# Tracing mutations in a minibinder against a PadR family regulator

The target was a PadR family transcriptional regulator from a Tissierellia bacterium.

Target sequence: MARDNLSSGALTETTLLVLLCLYNELHGYGIKLKIEEKTKGRVELGMGTLYGALANLEEKNWIKKASVDGRRVNYIITEEGKIQIDNEQVRLTNLLELVKEMKEVHNV

Starting binder sequence: GPDEEAKELLRKATAIAKSGDDSAEAAIEMTDLFKQMIRLFAKHPTPKIKKLQDKAEEAFLNWDMQ

A model of the two together, with the target as the first chain:
């Protein structure tokens, strides 16, 4: 039988990175900085892009507002958001195994 | 229409920024206004709405003063 099929479509890199930052609560600018740190500067989100992603993820109930600290609104991942990370992890794992298999078949 | 909606979002954001209101409710509303402006521009990507979004972004970032 074929390997287990992915149950959802691919996440964008931005969506995955933002979700990964929110296992603990964090506000928007903190998310931007954490992504820059973890990607060693490769990904620098503009604030419009970041807050557009936050609006979309909140609408999908993949994140929620967790607390407010002064003027900072903190977000946290929901259980549904964690499922989406898990699905993406499976998808990426299966793709990596396919790449390895196809390269091996073709001696590359 | 979308121009009038964008102007109203900016007016509200500006009013919060000028008010000195540091409540949790103001922080939530300000952040939500910025997100609403971004979504409005995504739906109606005109130069006029882009300019209003840029002004709303400036108001939000100055308000936040991270």
């Amino acid at each position: 039988m074929a390997r287990d099929n992915l149950s959802s479509g691919a996440l964008t890199e931005t969506t995955l990175l933002v979700l990964l930052c929110l296992y603990n609560e964090l506000h928007g600018y903190g998310i931007k900085l954490k992504i820059e740190e973890k990607t060693k500067g490769r990904v620098e989100l503009g604030m419009g892009t970041l807050y557009g992603a936050l609006a979309n993820l909140e609408e999908k109930n993949w994140i929620k507002k967790a607390s407010v600290d002064g003027r900072r609104v903190n977000y946290i991942i929901t259980e549904e958001g964690k499922i989406q990370i898990d699905n993406e992890q499976v998808r990426l794992t299966n793709l990596l195994e396919l790449v390895k298999e196809m390269k091996e078949v073709h001696n590359v | 229409g979308p121009d009038e909606e964008a102007k109203e979002l900016l007016r509200k954001a500006t009013a919060i920024a000028k008010s000195g209101d540091d409540s949790a409710e103001a922080a939530i509303e300000m952040t939500d206004l910025f997100k609403q402006m971004i979504r409005l521009f995504a739906k109606h990507p005109t130069p006029k709405i882009k300019k209003l979004q840029d002004k709303a972004e400036e108001a939000f970032l100055n308000w936040d003063m991270q």

Every structure and binding outcome described here was predicted by computer, not measured.

## Trial 1

The form of the binder with leucine in place of Ile28, threonine in place of Phe34 and histidine in place of Gln66 was predicted to grip the target far less tightly. It had no reliable bound position. On helix 2, Ile28 had rested against target Lys65 and Val68, and Phe34 against target Tyr51, while Gln66 had no steady partner. Losing the aromatic ring was a plausible cause, though the mutations were not separated.

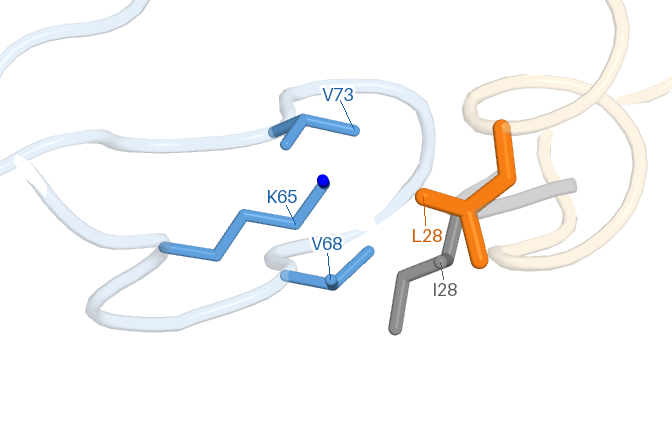
Leucine in place of Ile28 near target Lys65, Val68 and Val73, with the old side chain gray, the new one orange and target residues blue. In every panel, a dashed line is a polar contact in that particular model; the description keeps to bonds found in a majority of the models.

## Trial 2

Arginine in place of Lys35 and glutamine in place of Trp63 gave a far looser predicted binder than the starting design. Its placement was uncertain. Lys35 had lain against target Tyr51, Leu54 and Ala55, with a salt bridge to Glu58 and a hydrogen bond to Tyr75. Trp63, on helix 3, had leaned on target Arg71 and formed a backbone hydrogen bond with it. Either mutation could have been responsible.

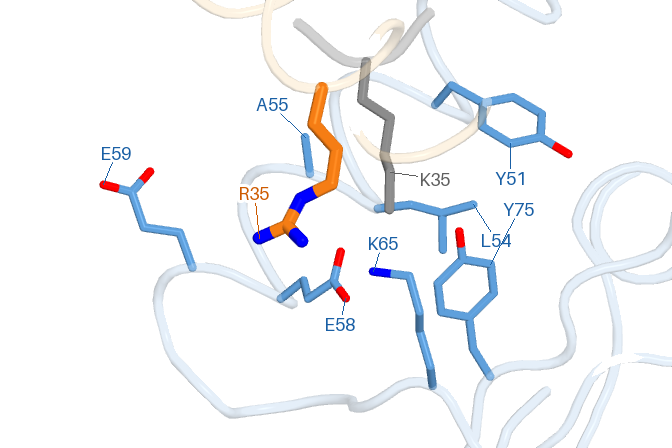
Arginine in place of Lys35, laid onto the earlier pose near target Tyr51, Ala55, Glu58 and Tyr75.

## Trial 3

For the variant with aspartate in place of Trp63, computed binding was much weaker than that of the starting design. No convincing complex emerged. Although aspartate could in principle pair with target Arg71, this lone mutation suggested that a broad ring against the arginine mattered more than an opposite charge.

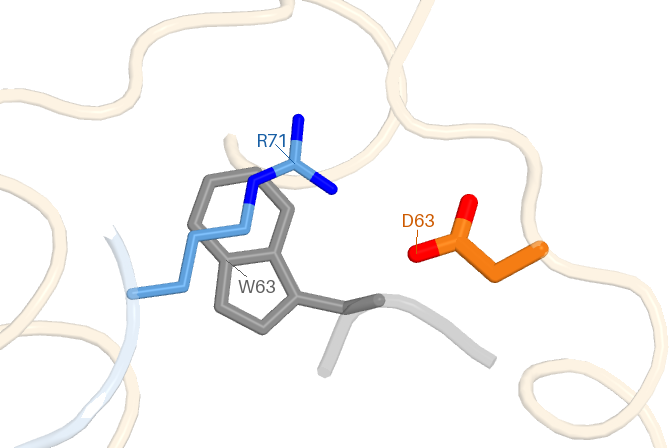
Aspartate in place of Trp63, laid onto the earlier pose beside target Arg71.

## Trial 4

With isoleucine in place of Leu9, the binder was predicted to hold the target about as tightly as before. Neither side chain at this helix 1 position touched the target steadily, and the only loss was binder Lys35's contact with target Leu54. The starting design stayed the best so far.

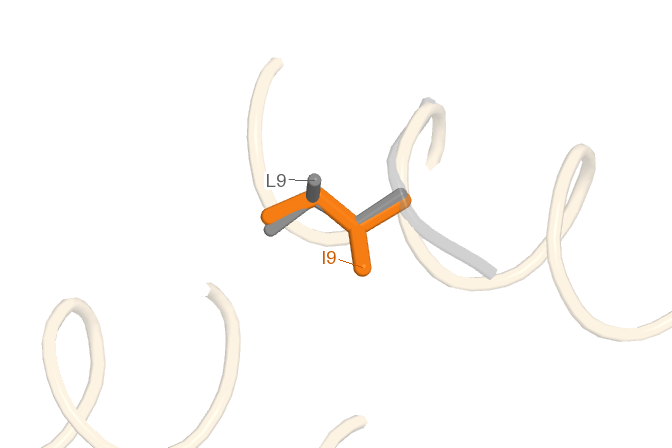
Isoleucine in place of Leu9, with no target residue close enough to draw.

## Trial 5

Phenylalanine in place of both Ala27 and Asp64 produced a much looser binder in the prediction. It could not be placed with confidence. Ala27 had sat against target Arg71, and Asp64 had only grazed Arg71 and Arg72. A ring replacing alanine's methyl group may have crowded that loop, though either mutation could have done the harm.

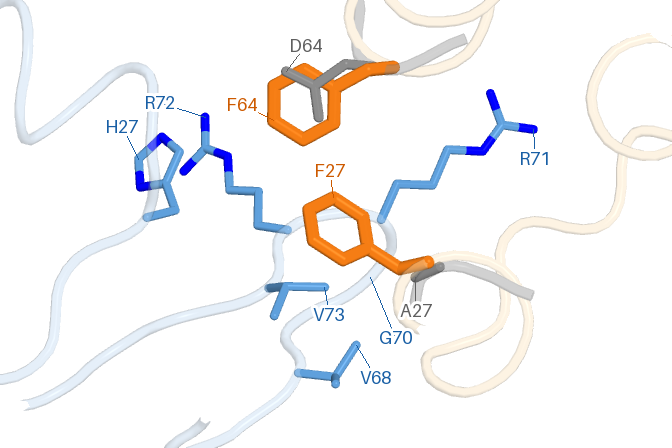
Phenylalanine in place of Ala27 and Asp64, laid onto the earlier pose near target Val68, Arg71 and Arg72.

## Trial 6

With isoleucine in place of Asp32 and tryptophan in place of Gln66, modelled binding was far weaker. The bound arrangement was uncertain. Asp32 had formed a salt bridge with target Lys65 while lying near the like-charged Glu58. Isoleucine could not keep that bridge, but the bulky addition at the binder's tip may also have contributed.

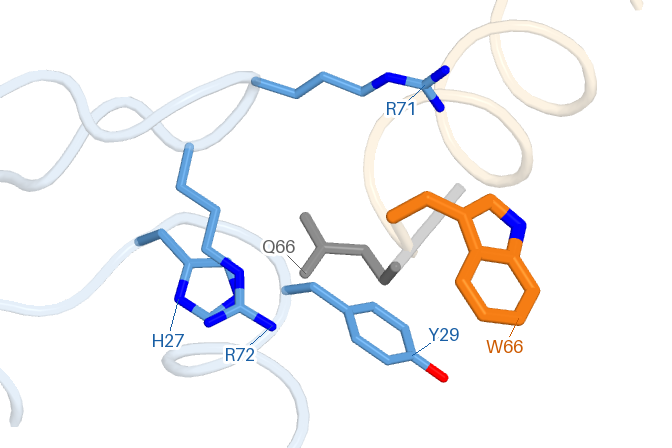
Tryptophan in place of Gln66 near target His27, Tyr29, Arg71 and Arg72.

## Trial 7

The form with leucine in place of Thr31 was expected to grip much less tightly. No dependable pose was found. Thr31, in the middle of helix 2, had fitted against target Tyr51, and the longer leucine probably needed more room than the site offered.

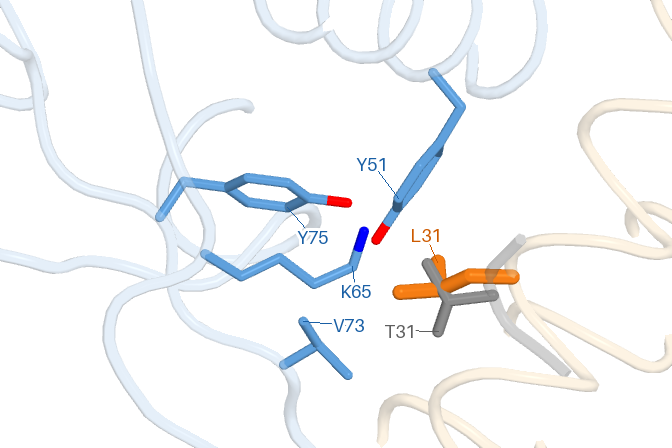
Leucine in place of Thr31 near target Tyr51, Lys65, Val73 and Tyr75.

## Trial 8

Lysine in place of Arg39 and tyrosine in place of Trp63 yielded a tighter predicted binder than the starting design. Lys39 kept the salt bridge to target Glu59 but gave up arginine's close fit against Ala55 and Glu59 and its hydrogen bond to the Ala55 backbone. Binder Lys35 also lost touch with target Leu54.

Tyr63 preserved both the side-chain contact and the backbone hydrogen bond with target Arg71. That arginine also gained a backbone hydrogen bond with binder Gly20 and a contact with binder Gln66. A smaller ring may have let the binder close around it, although neither mutation was tested alone. Both were carried forward.

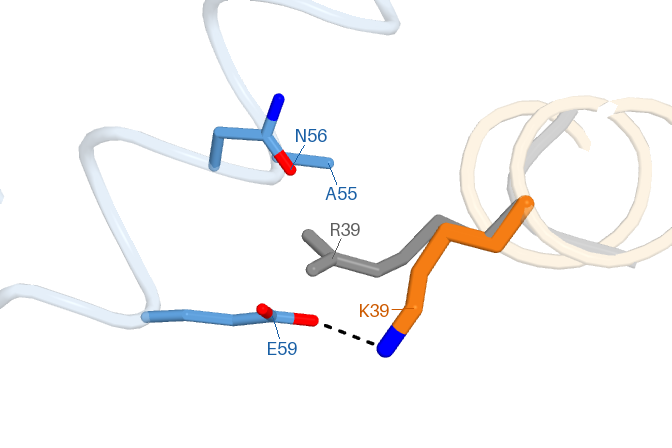
Lysine in place of Arg39 near target Ala55, Asn56 and Glu59.

## Trial 9

With lysine in place of Glu57, isoleucine in place of Phe60 and arginine in place of Asp64, predicted binding fell far below that of the best design so far. The binder had no clear docking position. Of these helix 3 residues, Phe60 had pressed against target Tyr51, while Glu57 had brushed Met47 and Gly48, and Asp64 had skimmed Arg71 and Arg72. Losing a ring or putting positive charge near the arginines could each have hurt.

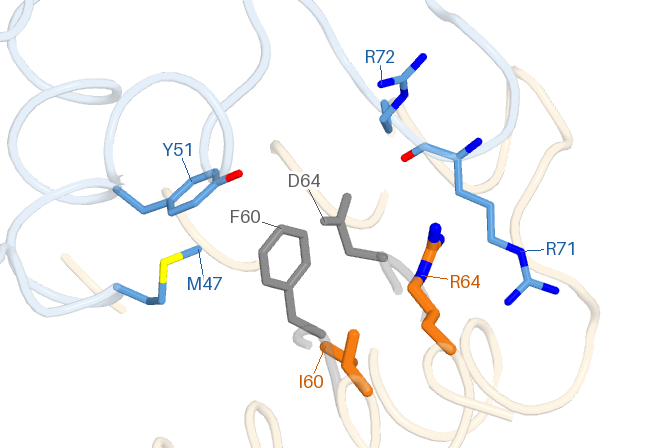
Arginine in place of Asp64 and isoleucine in place of Phe60, laid onto the earlier pose near target Met47, Tyr51, Arg71 and Arg72.

## Trial 10

The binder with phenylalanine in place of Thr31 was modelled as holding on far less tightly. Again its position was unresolved. A ring might have seemed a natural partner for target Tyr51, but this result and the earlier leucine both pointed to limited space.

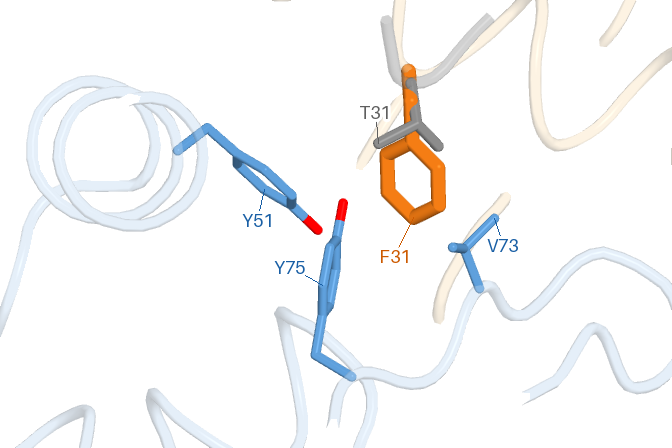
Phenylalanine in place of Thr31 near target Tyr51, Val73 and Tyr75.

## Trial 11

Valine in place of Ile38 and threonine in place of Asp64 made a much looser predicted binder than the best design so far. No trustworthy complex formed. Ile38, on helix 2, had covered target Gly48 and Tyr51, whereas Asp64 had only fringed the arginine pair. These contacts did not readily explain so large a loss from modest mutations.

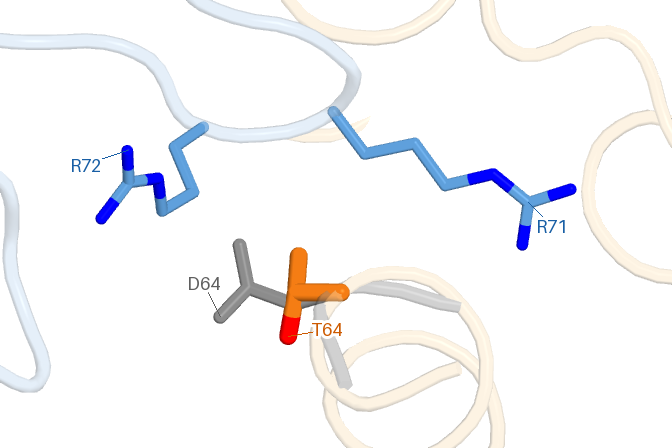
Threonine in place of Asp64, laid onto the earlier pose near target Arg71 and Arg72.

## Trial 12

For the variant with alanine in place of Ile28 and isoleucine in place of Asp32, computed binding was far weaker. Its pose was unreliable. Alanine offered less surface to target Lys65 and Val68, and isoleucine removed the charge that had paired with Lys65. Both variants lacking Asp32 had now fared badly, though each carried another mutation.

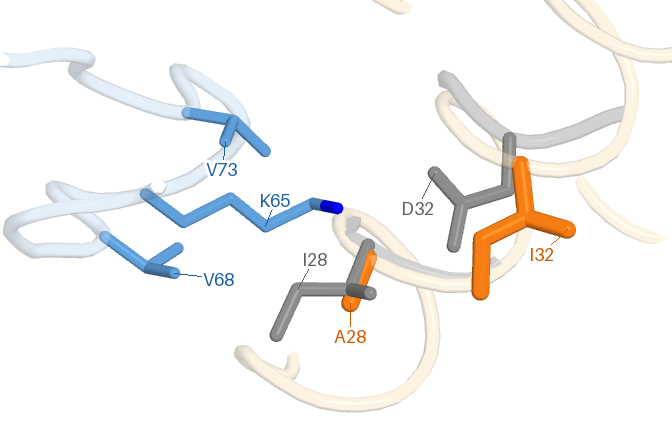
Alanine in place of Ile28 and isoleucine in place of Asp32, laid onto the earlier pose near target Lys65, Val68 and Val73.

## Trial 13

The form with tyrosine in place of Ile38 and aspartate in place of Tyr63 was predicted to grip far less tightly. It found no well-defined position. Tyrosine may have been too large to lie over target Gly48, but aspartate at binder position 63 had already been damaging alone, so the lost ring beside target Arg71 could have sufficed.

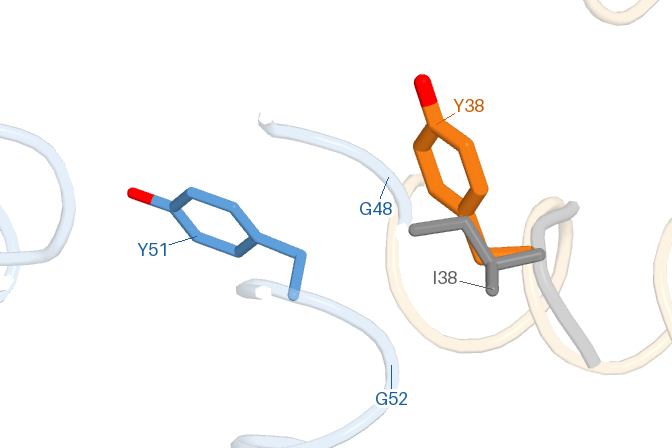
Tyrosine in place of Ile38, laid onto the earlier pose near target Gly48, Tyr51 and Gly52.

## Trial 14

Isoleucine in place of Lys35, alanine in place of Gln36 and valine in place of Ile38 gave a tighter predicted binder than the best design so far. Ile35 kept the contacts with target Tyr51 and Ala55. It gave up lysine's links to Glu58 and Tyr75, but also removed a positive charge from beside target Lys65. A nonpolar side chain may have suited this patch better than a charge with mixed neighbors.

Val38 touched target Gly48 but no longer Tyr51, and position 36 remained without a steady partner. Binder Phe34 gained contact with target Gly48, binder Glu57 settled against target Met47, and binder Asp32 no longer lay close to target Glu58. No single mutation could be credited, and all three were kept.

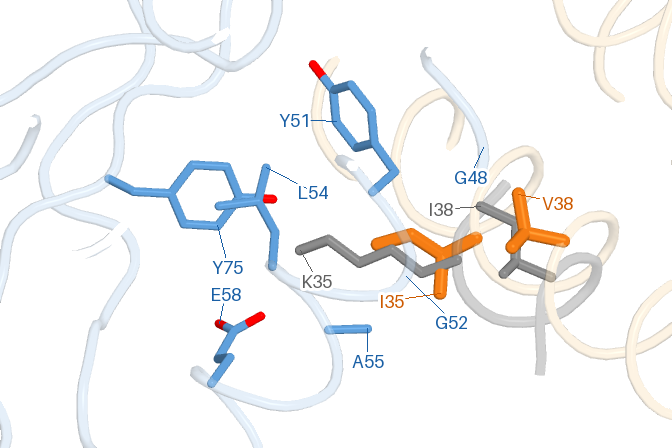
Isoleucine in place of Lys35 and valine in place of Ile38 near target Gly48, Tyr51, Ala55, Glu58 and Tyr75.

## Trial 15

With threonine in place of Asp64, modelled binding was stronger than that of the best design so far. Aspartate had only grazed target His27, Tyr29, Arg71 and Arg72. Thr64 formed a backbone hydrogen bond with Arg72, perhaps securing the end of helix 3, while binder Phe34 lost its contact with target Gly48.

The mutation was carried forward. Threonine here and valine at position 38 had fared badly together in trial 11, so their value appeared to depend on the mutations at binder positions 35 and 36.

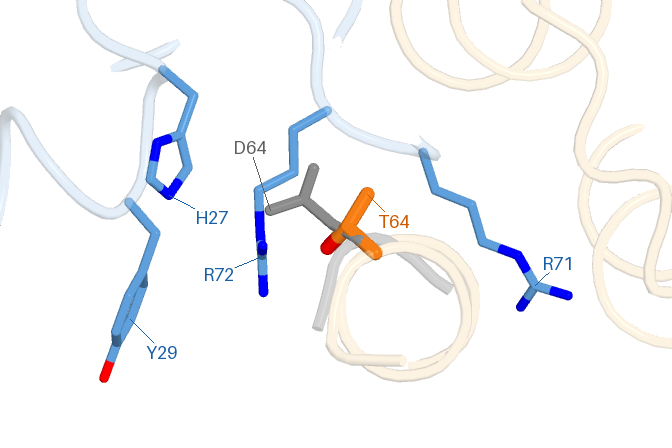
Threonine in place of Asp64 near target His27, Tyr29, Arg71 and Arg72.

## Trial 16

The binder with tryptophan in place of Phe34, tyrosine in place of Lys39 and tryptophan in place of Met65 was expected to grip much less tightly. Trp34 added target Gly48 to phenylalanine's partners, Met47 and Tyr51. Trp65, in the tail, lay against target His27, Tyr29 and Arg72, where methionine had only brushed Arg72. Tyr39 touched target Ala55 and replaced the Glu59 salt bridge with a hydrogen bond. The lost charge pair may have mattered, and the added contact evidently brought no net benefit.

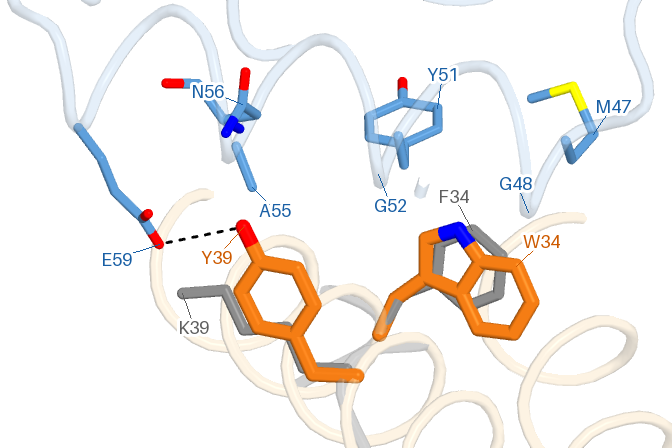
Tryptophan in place of Phe34 and tyrosine in place of Lys39 near target Met47, Gly48, Tyr51, Ala55 and Glu59.

## Trial 17

Arginine in place of Ile35, valine in place of Ala59 and phenylalanine in place of Met65 resulted in a far looser predicted binder. Arg35 kept the contacts with target Tyr51 and Ala55 and restored the bonds to Glu58 and Tyr75, but returned positive charge to the neighborhood of Lys65. Val59, like alanine, had no steady partner.

Phe65 reached target His27, Tyr29 and Arg72. Binder Thr64 also nestled against Arg72, while binder Gln66 left Arg71. Charge repulsion or a displaced tail were possible causes, but the contacts did not settle the matter.

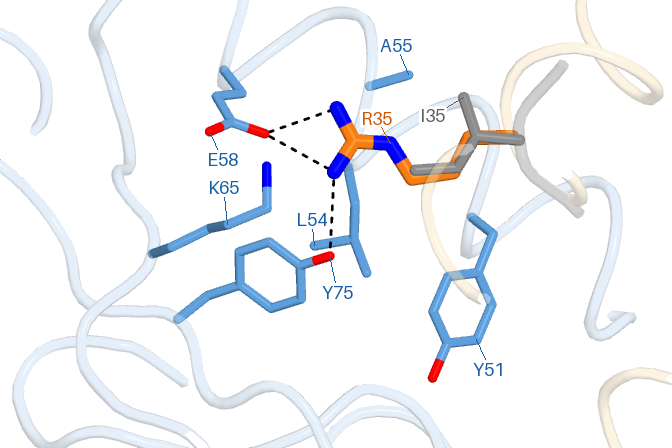
Arginine in place of Ile35 near target Tyr51, Ala55, Glu58, Lys65 and Tyr75.

## Trial 18

With leucine in place of Gly20 and tyrosine in place of Ala27, predicted binding was much weaker than that of the best design so far. The complex was poorly defined. Both original residues had met target Arg71, Gly20 through a backbone hydrogen bond from a binder loop and Ala27 by direct contact. Larger side chains may have distorted that loop or crowded the arginine.

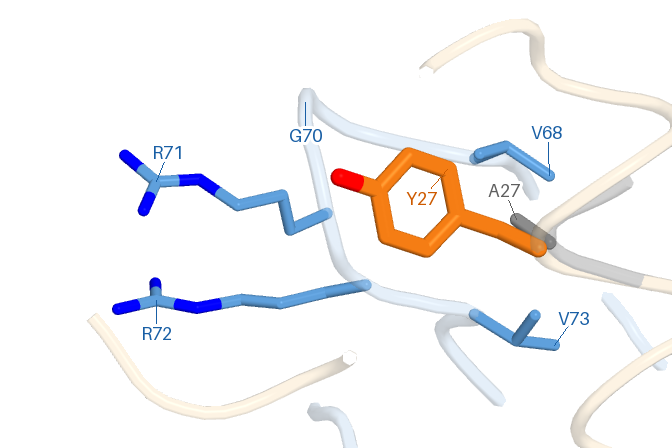
Tyrosine in place of Ala27 near target Val68, Gly70, Arg71, Arg72 and Val73.

## What the predictions favor

The best design overall came from trial 15. It carried Ile35, Ala36, Val38, Lys39, Tyr63 and Thr64, and was predicted to bind far better than the starting design, with a confidently modelled interface.

Final binder sequence: GPDEEAKELLRKATAIAKSGDDSAEAAIEMTDLFIAMVKLFAKHPTPKIKKLQDKAEEAFLNYTMQ

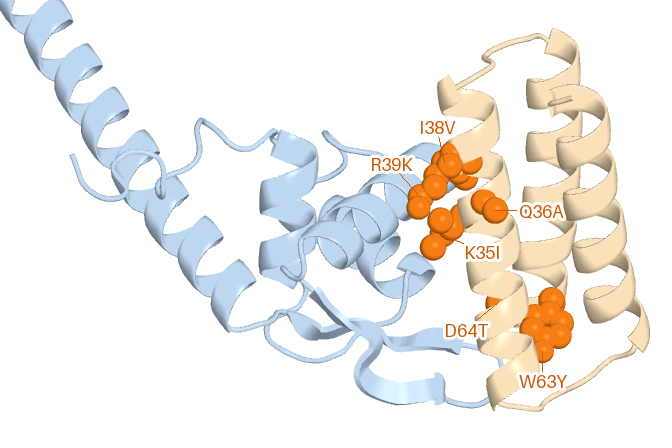
The final complex, with the target pale blue, the binder pale orange and side chains that differ from the start as orange spheres.

Along the target helix bearing Met47, Gly48, Tyr51 and Ala55, the predictions favored a close, mostly nonpolar fit. The binder supplied it with compact Thr31, aromatic Phe34 and Phe60, and aliphatic Ile35, Val38 and Leu61, joined by Glu57 against Met47. Binder Ala24 and Ile28 covered target Val68. The best design also retained a negative Asp32 for target Lys65 and a positive Lys39 for target Glu59.

At target Arg71, the models favored an aromatic ring at binder position 63, small residues at 20 and 27, and a salt bridge from Asp22, with Gln66 alongside. Thr64 added a backbone hydrogen bond to target Arg72 and helped once helix 2 had been altered.

The clearest things to avoid, each tested alone, were a bulky side chain at binder position 31 and aspartate at 63. Rings at 27 or 65, arginine at 35 and loss of the charge at 32 or 39 were also disfavored, though only in combination with other mutations.